# Side-chain recognition between a minibinder and a metal-sensitive transcriptional regulator

The target is a metal-sensitive transcriptional regulator from Bacteria candidate phyla.

Target sequence: MAKATPTKSGHKHERKKGSLAAFPEVKRAVQRRMRTVVGHIQAIERMIEEERYCVEILKQIAAVQAQLSNISHELTKSHMKGCLTGEIHAGRGEEAIEELAEILKYLR

Starting binder: SEIEALERFLEAFQRYARIMAKTYGPAFVQLFEALFRLHAARASSESSSEAVQEAEDAFDEAFDAFMRKLRRKRRKRLRADDDDDDDDDDDDDD

A model of the two together, with the target as the first chain:
């Protein structure tokens, strides 16, 4: 049973696909950057186990923070480009803009 | 039609942009204007792929500029001396 089920929706972009589904290149880039961050965090964990000098560890933590900030900026840009306009056309613009304002408060 | 959809988006955008500009300054309006231009370029069947790419690049630049201003406002609040005139430094390092 695997093929060709009928599609029933009238909103092509709403089928549980968020902004990342509309931008697969952004999704891939964000995934690649996140894998790098995970590896970096694992390296920091090893530095702690090896009892390395704290300033060296702190510099690596600061680098991870910058990497995460860049990832969050890419995700926010993708959300604005992919989702916000559709919410405005659907009459939910005030809620979407308020949500965006809250997200912007978290960005570093 | 695509033109009517763009006009409705513009009207809704104008309604909300003024409220948001009071919180985040006029750079927020510039950011949303770039977003509007991007969606207008995507919705037009006559836009070239180069025009859409230019609108995407302009939005990305407007977002980065907005974030630089937001970060500078946060740094200024954290410093004890606020005597700086700030014209903003906008490189990321320094």
């Amino acid at each position: 049973m695997a093929k060709a089920t009928p599609t029933k929706s009238g909103h092509k972009h709403e089928r549980k696909k968020g902004s990342l589904a509309a931008f697969p290149e952004v999704k891939r880039a964000v995934q690649r950057r996140m894998r790098t961050v995970v590896g970096h965090i694992q390296a920091i964990e090893r530095m702690i186990e090896e009892e390395r000098y704290c300033v060296e560890i702190l510099k690596q933590i600061a680098a991870v923070q910058a990497q995460l900030s860049n990832i969050s900026h890419e995700l926010t840009k993708s959300h604005m480009k992919g989702c916000l306009t559709g919410e405005i056309h659907a009459g939910r613009g005030e809620e979407a803009i308020e949500e965006l304002a809250e997200i912007l408060k978290y960005l570093r | 039609s695509e033109i009517e959809a763009l006009e409705r988006f513009l009207e809704a955008f104008q309604r909300y942009a003024r409220i948001m500009a009071k919180t985040y300054g006029p750079a927020f309006v510039q950011l949303f204007e770039a977003l509007f231009r991007l969606h207008a370029a995507r919705a037009s069947s006559e836009s070239s792929s180069e025009a859409v790419q230019e609108a995407e690049d302009a939005f990305d630049e407007a977002f980065d500029a907005f974030m630089r201003k937001l970060r500078r406002k946060r740094r200024k609040r954290l410093r004890a001396d606020d005597d700086d005139d700030d014209d903003d430094d906008d490189d990321d390092d320094d």

All structures and binding outcomes here come from computed predictions, not from measurement.

## Step 1. p.Phe13Leu + p.Leu35Tyr

The template, meaning the best design so far, is initially the starting binder. Its Phe13, in helix 1, has no steady target contact, while Leu35, in helix 2, rests against the target's Met80 and Leu84. After both mutations, the binder is predicted to hold on far more loosely than the template. No reliable binding arrangement emerges, and the pair is dropped without revealing which mutation is responsible.

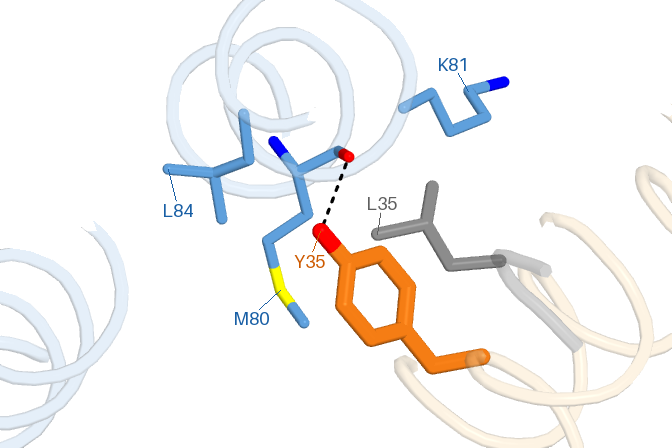
The binder's p.Leu35Tyr beside target Met80, Lys81 and Leu84, with the old side chain gray, the new one orange and target residues blue. Here and below, any dashes link polar atoms that lie close in one sampled model; a bond that most other predictions lack is treated as absent in the text.

## Step 2. p.Leu35Tyr

Here only the binder's Leu35, the partner of target Met80 and Leu84, changes. In terms of predicted binding, the mutation makes the binder far inferior to the template. Its placement is again uncertain, so tyrosine alone is enough to do the damage. A rigid ring with a polar tip probably cannot fit where leucine meets these nonpolar side chains.

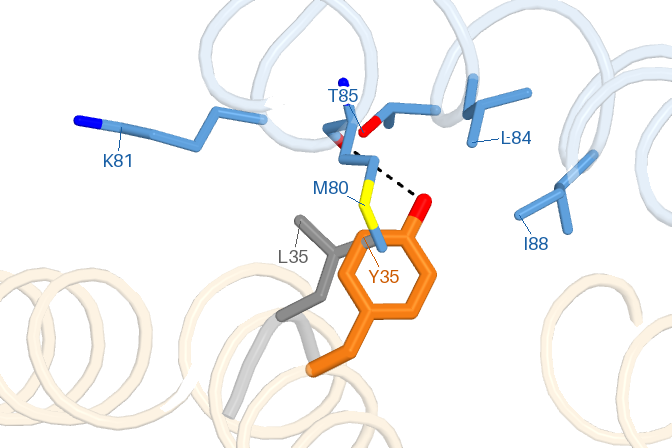
The binder's p.Leu35Tyr with target Met80, Lys81, Leu84, Thr85 and Ile88.

## Step 3. p.Leu35Tyr + p.Ala65Ile

The same replacement of the leucine facing target Met80 and Leu84 is joined by one at binder Ala65, a helix 3 residue without steady target contact. With both, the modelled binder appears to bind much less tightly. It finds no dependable position on the target. Isoleucine fails to rescue Tyr35, and its own effect remains unknown.

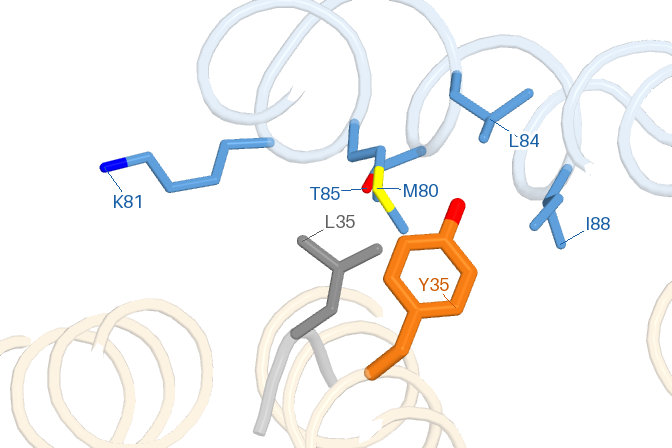
The binder's p.Leu35Tyr near target Met80, Lys81, Leu84, Thr85 and Ile88.

## Step 4. p.Leu31Tyr

The binder's Leu31, a turn before Leu35 in helix 2, also touches target Met80. After this mutation, the binder is expected to grip far more loosely than the template. The complex is too uncertain to show new contacts, but a bulky aromatic ring plausibly crowds the space around the methionine. Leucine stays.

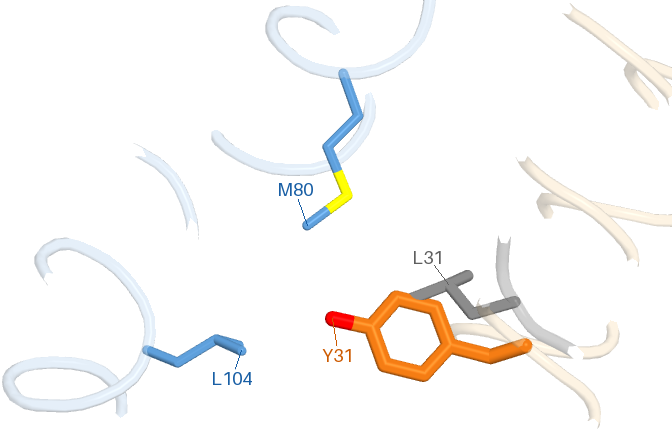
The binder's p.Leu31Tyr with target Met80 and Leu104.

## Step 5. p.Tyr16Ile

Tyr16, in the binder's first helix, lies against target Glu94 and Ile97. In computed binding, the isoleucine variant is about on par with the template.

Ile16 keeps target Ile97 and exchanges Glu94 for Glu98. Elsewhere, binder Phe9 and His39 gain target Leu84, while binder Phe32 loses target Leu100. The gains and losses may simply balance, and the template is unchanged.

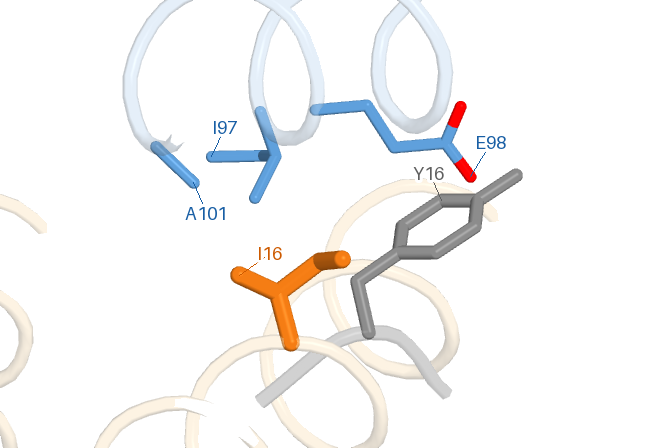
The binder's p.Tyr16Ile with target Ile97, Glu98 and Ala101, the old binder laid onto the new pose.

## Step 6. p.Tyr24Phe

The binder's Tyr24, further along helix 1, contacts target Ala101. With only its hydroxyl removed, the binder is predicted to bind more tightly.

Phe24 retains target Ala101 and also reaches Leu104. Neither side chain offers a hydrogen bond, so a wholly nonpolar ring probably settles against them without the cost of taking a hydroxyl out of water. This variant becomes the template.

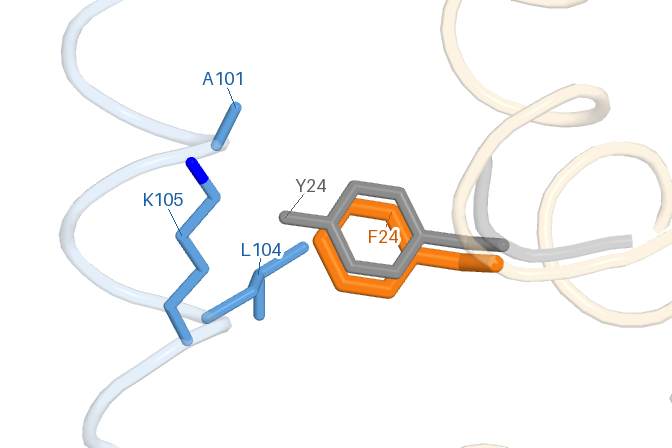
The binder's p.Tyr24Phe with target Ala101, Leu104 and Lys105.

## Step 7. p.Phe24Tyr + p.Asp60Tyr

One mutation restores tyrosine at binder Phe24, which touches target Ala101 and Leu104. The other replaces Asp60 in helix 3, which forms a salt bridge with target Lys81. After both, the binder's computed hold is far looser than the template's.

No trustworthy complex results. Since the starting binder docks with Tyr24, suspicion falls on Tyr60, which adds bulk and removes a complementary charge, although it is not tested alone.

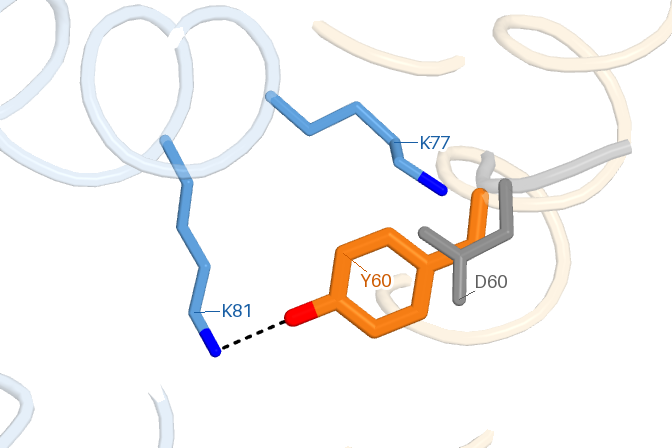
The binder's p.Asp60Tyr with target Lys77 and Lys81.

## Step 8. p.Leu31Phe + p.Phe63Trp

Binder Leu31 meets target Met80, while Phe63, in helix 3, lies across target His73, Thr76, Lys77 and Met80. In terms of predicted binding, enlarging both leaves the binder far inferior to the template.

The new rings keep the same partners, but the binder shifts. Its Phe32 loses target Met80, its Tyr16 loses Glu94, and the salt bridge to target Lys77 passes from binder Asp64 to Asp60. New contacts, including a hydrogen bond from binder His39 to the backbone of target Met80, do not compensate. Crowding around Met80 is a likely cause, though neither mutation can be singled out.

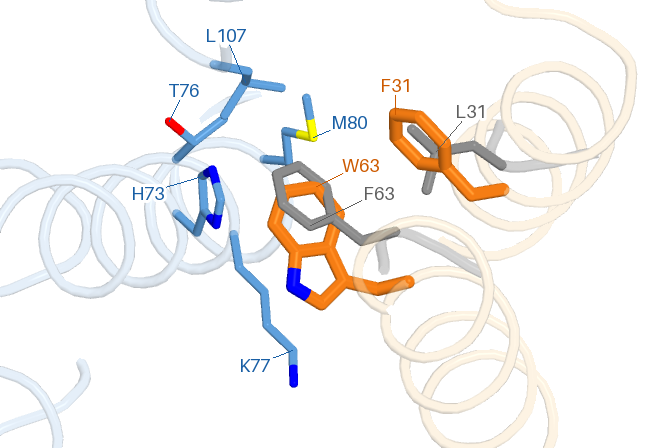
The binder's p.Phe63Trp and p.Leu31Phe with target His73, Thr76, Lys77, Met80 and Leu107.

## Step 9. p.Asp60Thr

The binder's Asp60, paired with target Lys81, now changes alone. With threonine, the modelled binder appears to bind much less tightly. Thr60 only grazes target Lys77 and Lys81, and the salt bridge is gone. A small neutral residue thus fares poorly, as did the pair containing a large one, suggesting that the negative charge matters.

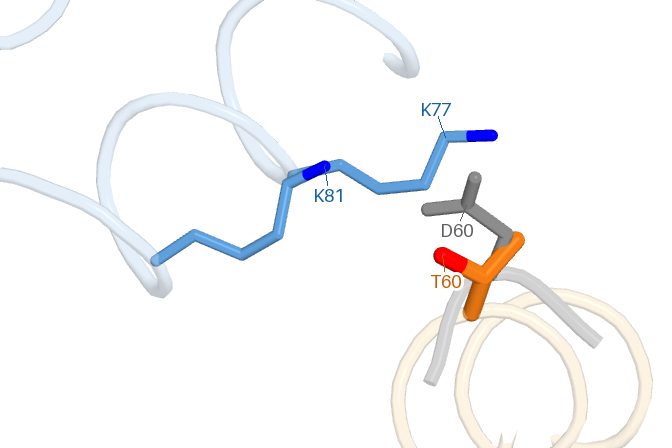
The binder's p.Asp60Thr with target Lys77 and Lys81.

## Step 10. p.Arg74Tyr

Binder Arg74, in helix 3, hydrogen-bonds to the backbone of target Leu104, Lys105 and Leu107, and touches the like-charged Arg108. After the mutation, the binder is predicted to hold on far more loosely than the template.

Tyr74 keeps only the contact with target Arg108, and binder Phe59 loses target Lys77. Arginine can donate hydrogen bonds to several carbonyls at the end of a helix, which apparently outweighs any repulsion from a neighboring positive charge.

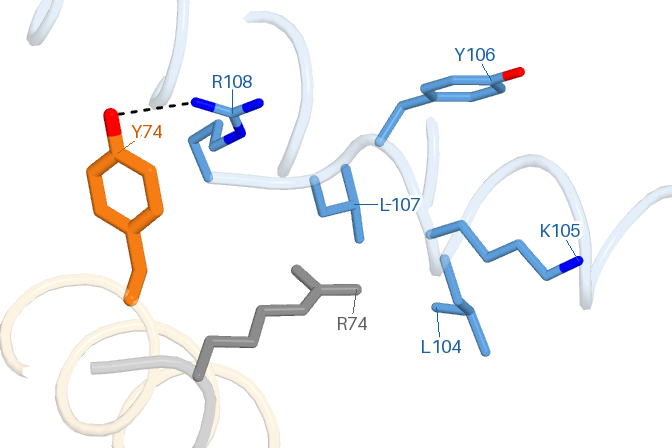
The binder's p.Arg74Tyr with target Leu104, Lys105, Tyr106, Leu107 and Arg108.

## Step 11. p.Leu35Tyr

This mutation returns in the Phe24 template, where binder Leu35 touches target Met80. In expected binding, the variant is far inferior to the template. Once more the binder cannot be placed reliably, so the change in helix 1 does not seem to make room for tyrosine here.

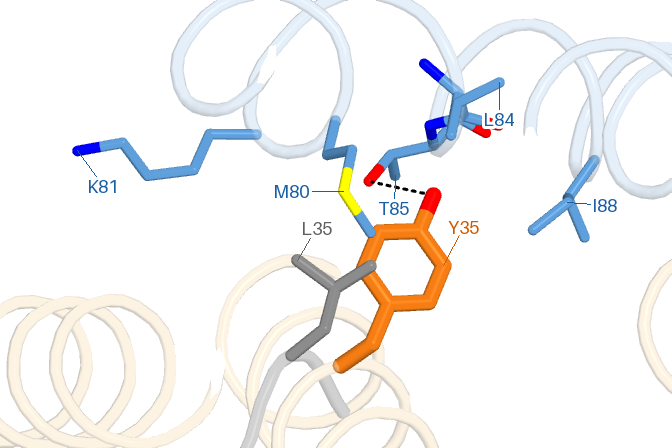
The binder's p.Leu35Tyr among target Met80, Lys81, Leu84, Thr85 and Ile88.

## Step 12. p.Leu38Trp

Leu38, in the binder's second helix, leans on target Lys81. With tryptophan, the binder is computed to bind less tightly.

Trp38 still touches that lysine, and binder Ala5 and Glu56 gain contacts with target His89 and Lys81, respectively. Binder Arg74 also moves clear of the charge on target Arg108. However, binder Arg42 loses its hydrogen bond to the backbone of target Lys81, perhaps displaced by the large ring a turn away. Leucine is retained.

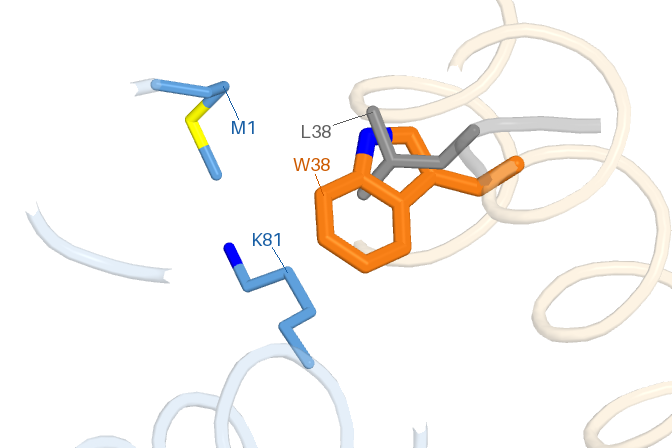
The binder's p.Leu38Trp with target Met1 and Lys81.

## Step 13. p.Tyr16Trp

In the current template, binder Tyr16 touches target Ile88, Gly93, Glu94 and Ile97 and hydrogen-bonds to the Glu94 backbone. After the mutation, the predicted grip is far looser than the template's.

Trp16 contacts only target Ile97 and Ala101, and the hydrogen bond disappears. Because the smaller isoleucine was tolerated in the earlier template, the trouble may be tryptophan's bulk more than the missing hydroxyl.

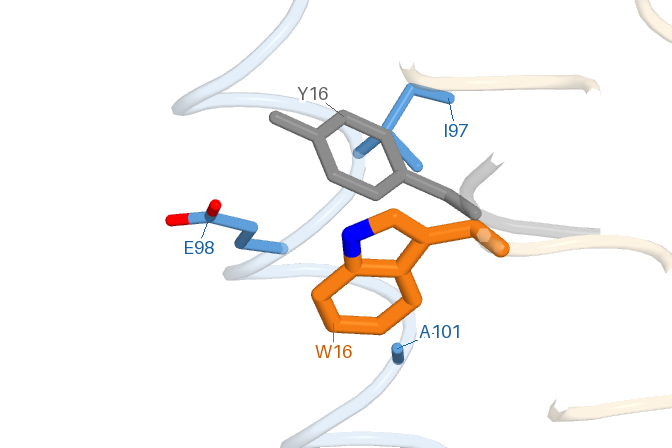
The binder's p.Tyr16Trp with target Ile97, Glu98 and Ala101, the old binder laid onto the new pose.

## Step 14. p.Arg71Pro

Binder Arg71, in helix 3, hydrogen-bonds to target Ser69 and the backbone of Arg108. In terms of modelled binding, proline makes the binder far inferior to the template.

Pro71 merely brushes target Arg108, and binder Arg74 loses its bonds to the backbone of target Lys105 and Leu107. Some new packing, such as binder Leu70 against target Arg108, does not make up the loss. Proline removes the hydrogen-bond donors and probably distorts the helix as well.

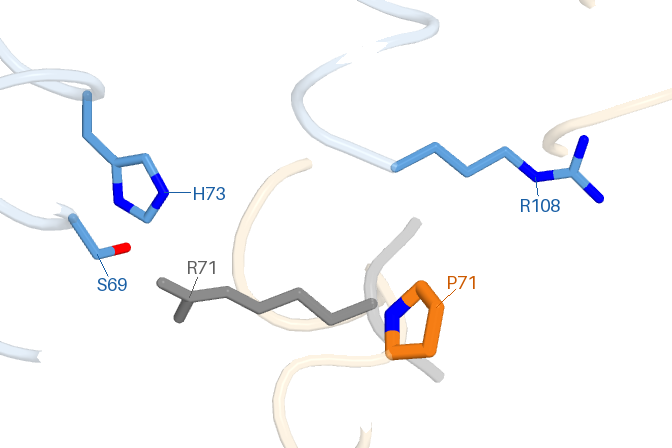
The binder's p.Arg71Pro with target Ser69, His73 and Arg108.

## Step 15. p.Phe9Leu

Phe9, in the binder's first helix, contacts target Thr85 and Ile88. With leucine, the binder is predicted to bind much less tightly. Leu9 keeps target Ile88 but loses Thr85, while binder Ala5 gains target His89. These modest changes do not explain so large a drop, and the mutation is discarded.

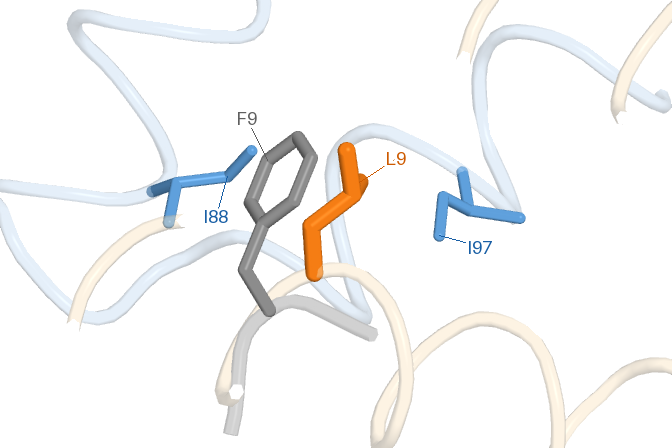
The binder's p.Phe9Leu with target Ile88 and Ile97, the old binder laid onto the new pose.

## Step 16. p.Phe9Gln + p.Leu31Met

Binder Phe9, against target Thr85 and Ile88, changes together with Leu31, against target Met80. After both mutations, the binder is expected to hold on more tightly than the template.

Gln9 touches target His89 instead, Met31 keeps target Met80, and binder Asp60 gains contact with target Lys77. Glutamine may suit the polar histidine, and flexible methionine may adapt where rigid rings seem not to. Neither is tested alone, so the credit belongs to the pair, which is carried forward.

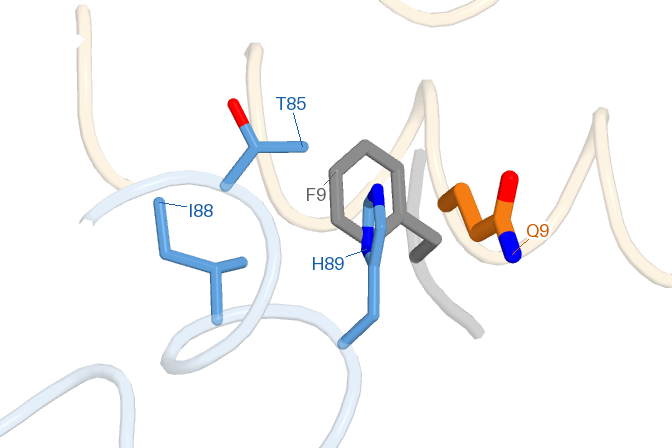
The binder's p.Phe9Gln with target Thr85, Ile88 and His89.

## What the target asks of a binder

The best design carries p.Phe9Gln + p.Tyr24Phe + p.Leu31Met and is predicted to bind far better than the starting binder, through a confidently modelled interface.

Final binder: SEIEALERQLEAFQRYARIMAKTFGPAFVQMFEALFRLHAARASSESSSEAVQEAEDAFDEAFDAFMRKLRRKRRKRLRADDDDDDDDDDDDDD

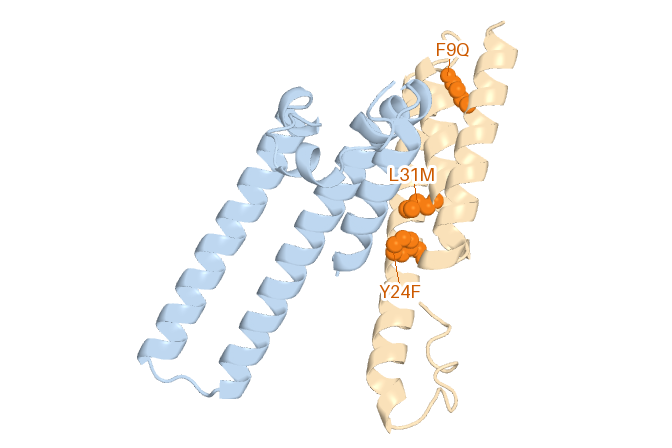
The final complex, with the target pale blue, the binder pale orange and side chains that differ from the start as orange spheres.

The predictions favor closely fitted nonpolar side chains. Binder Met31, Phe32, Leu35, Phe59 and Phe63 surround target Met80, while Met20, Phe24 and Phe28 cover the patch formed by target Ile97, Leu100, Ala101 and Leu104. Phenylalanine is preferred to tyrosine at binder position 24, and tyrosine suits position 16, where isoleucine is also tolerated in the starting binder. Gln9 beside target His89 is favored in combination with Met31, with binder Phe13 covering target Thr85 and Ile88.

Around this core, the models favor acidic residues facing the target's lysines: binder Asp60 pairs with Lys81 and, although never varied, Asp64 with Lys77. Binder arginines at 42, 71 and 74 supply hydrogen bonds to the target's backbone.

The predictions disfavor tyrosine at binder positions 31, 35 and 74, tryptophan at 16 and 38, leucine at 9, proline at 71, a neutral residue at 60, and enlarging 31 and 63 together.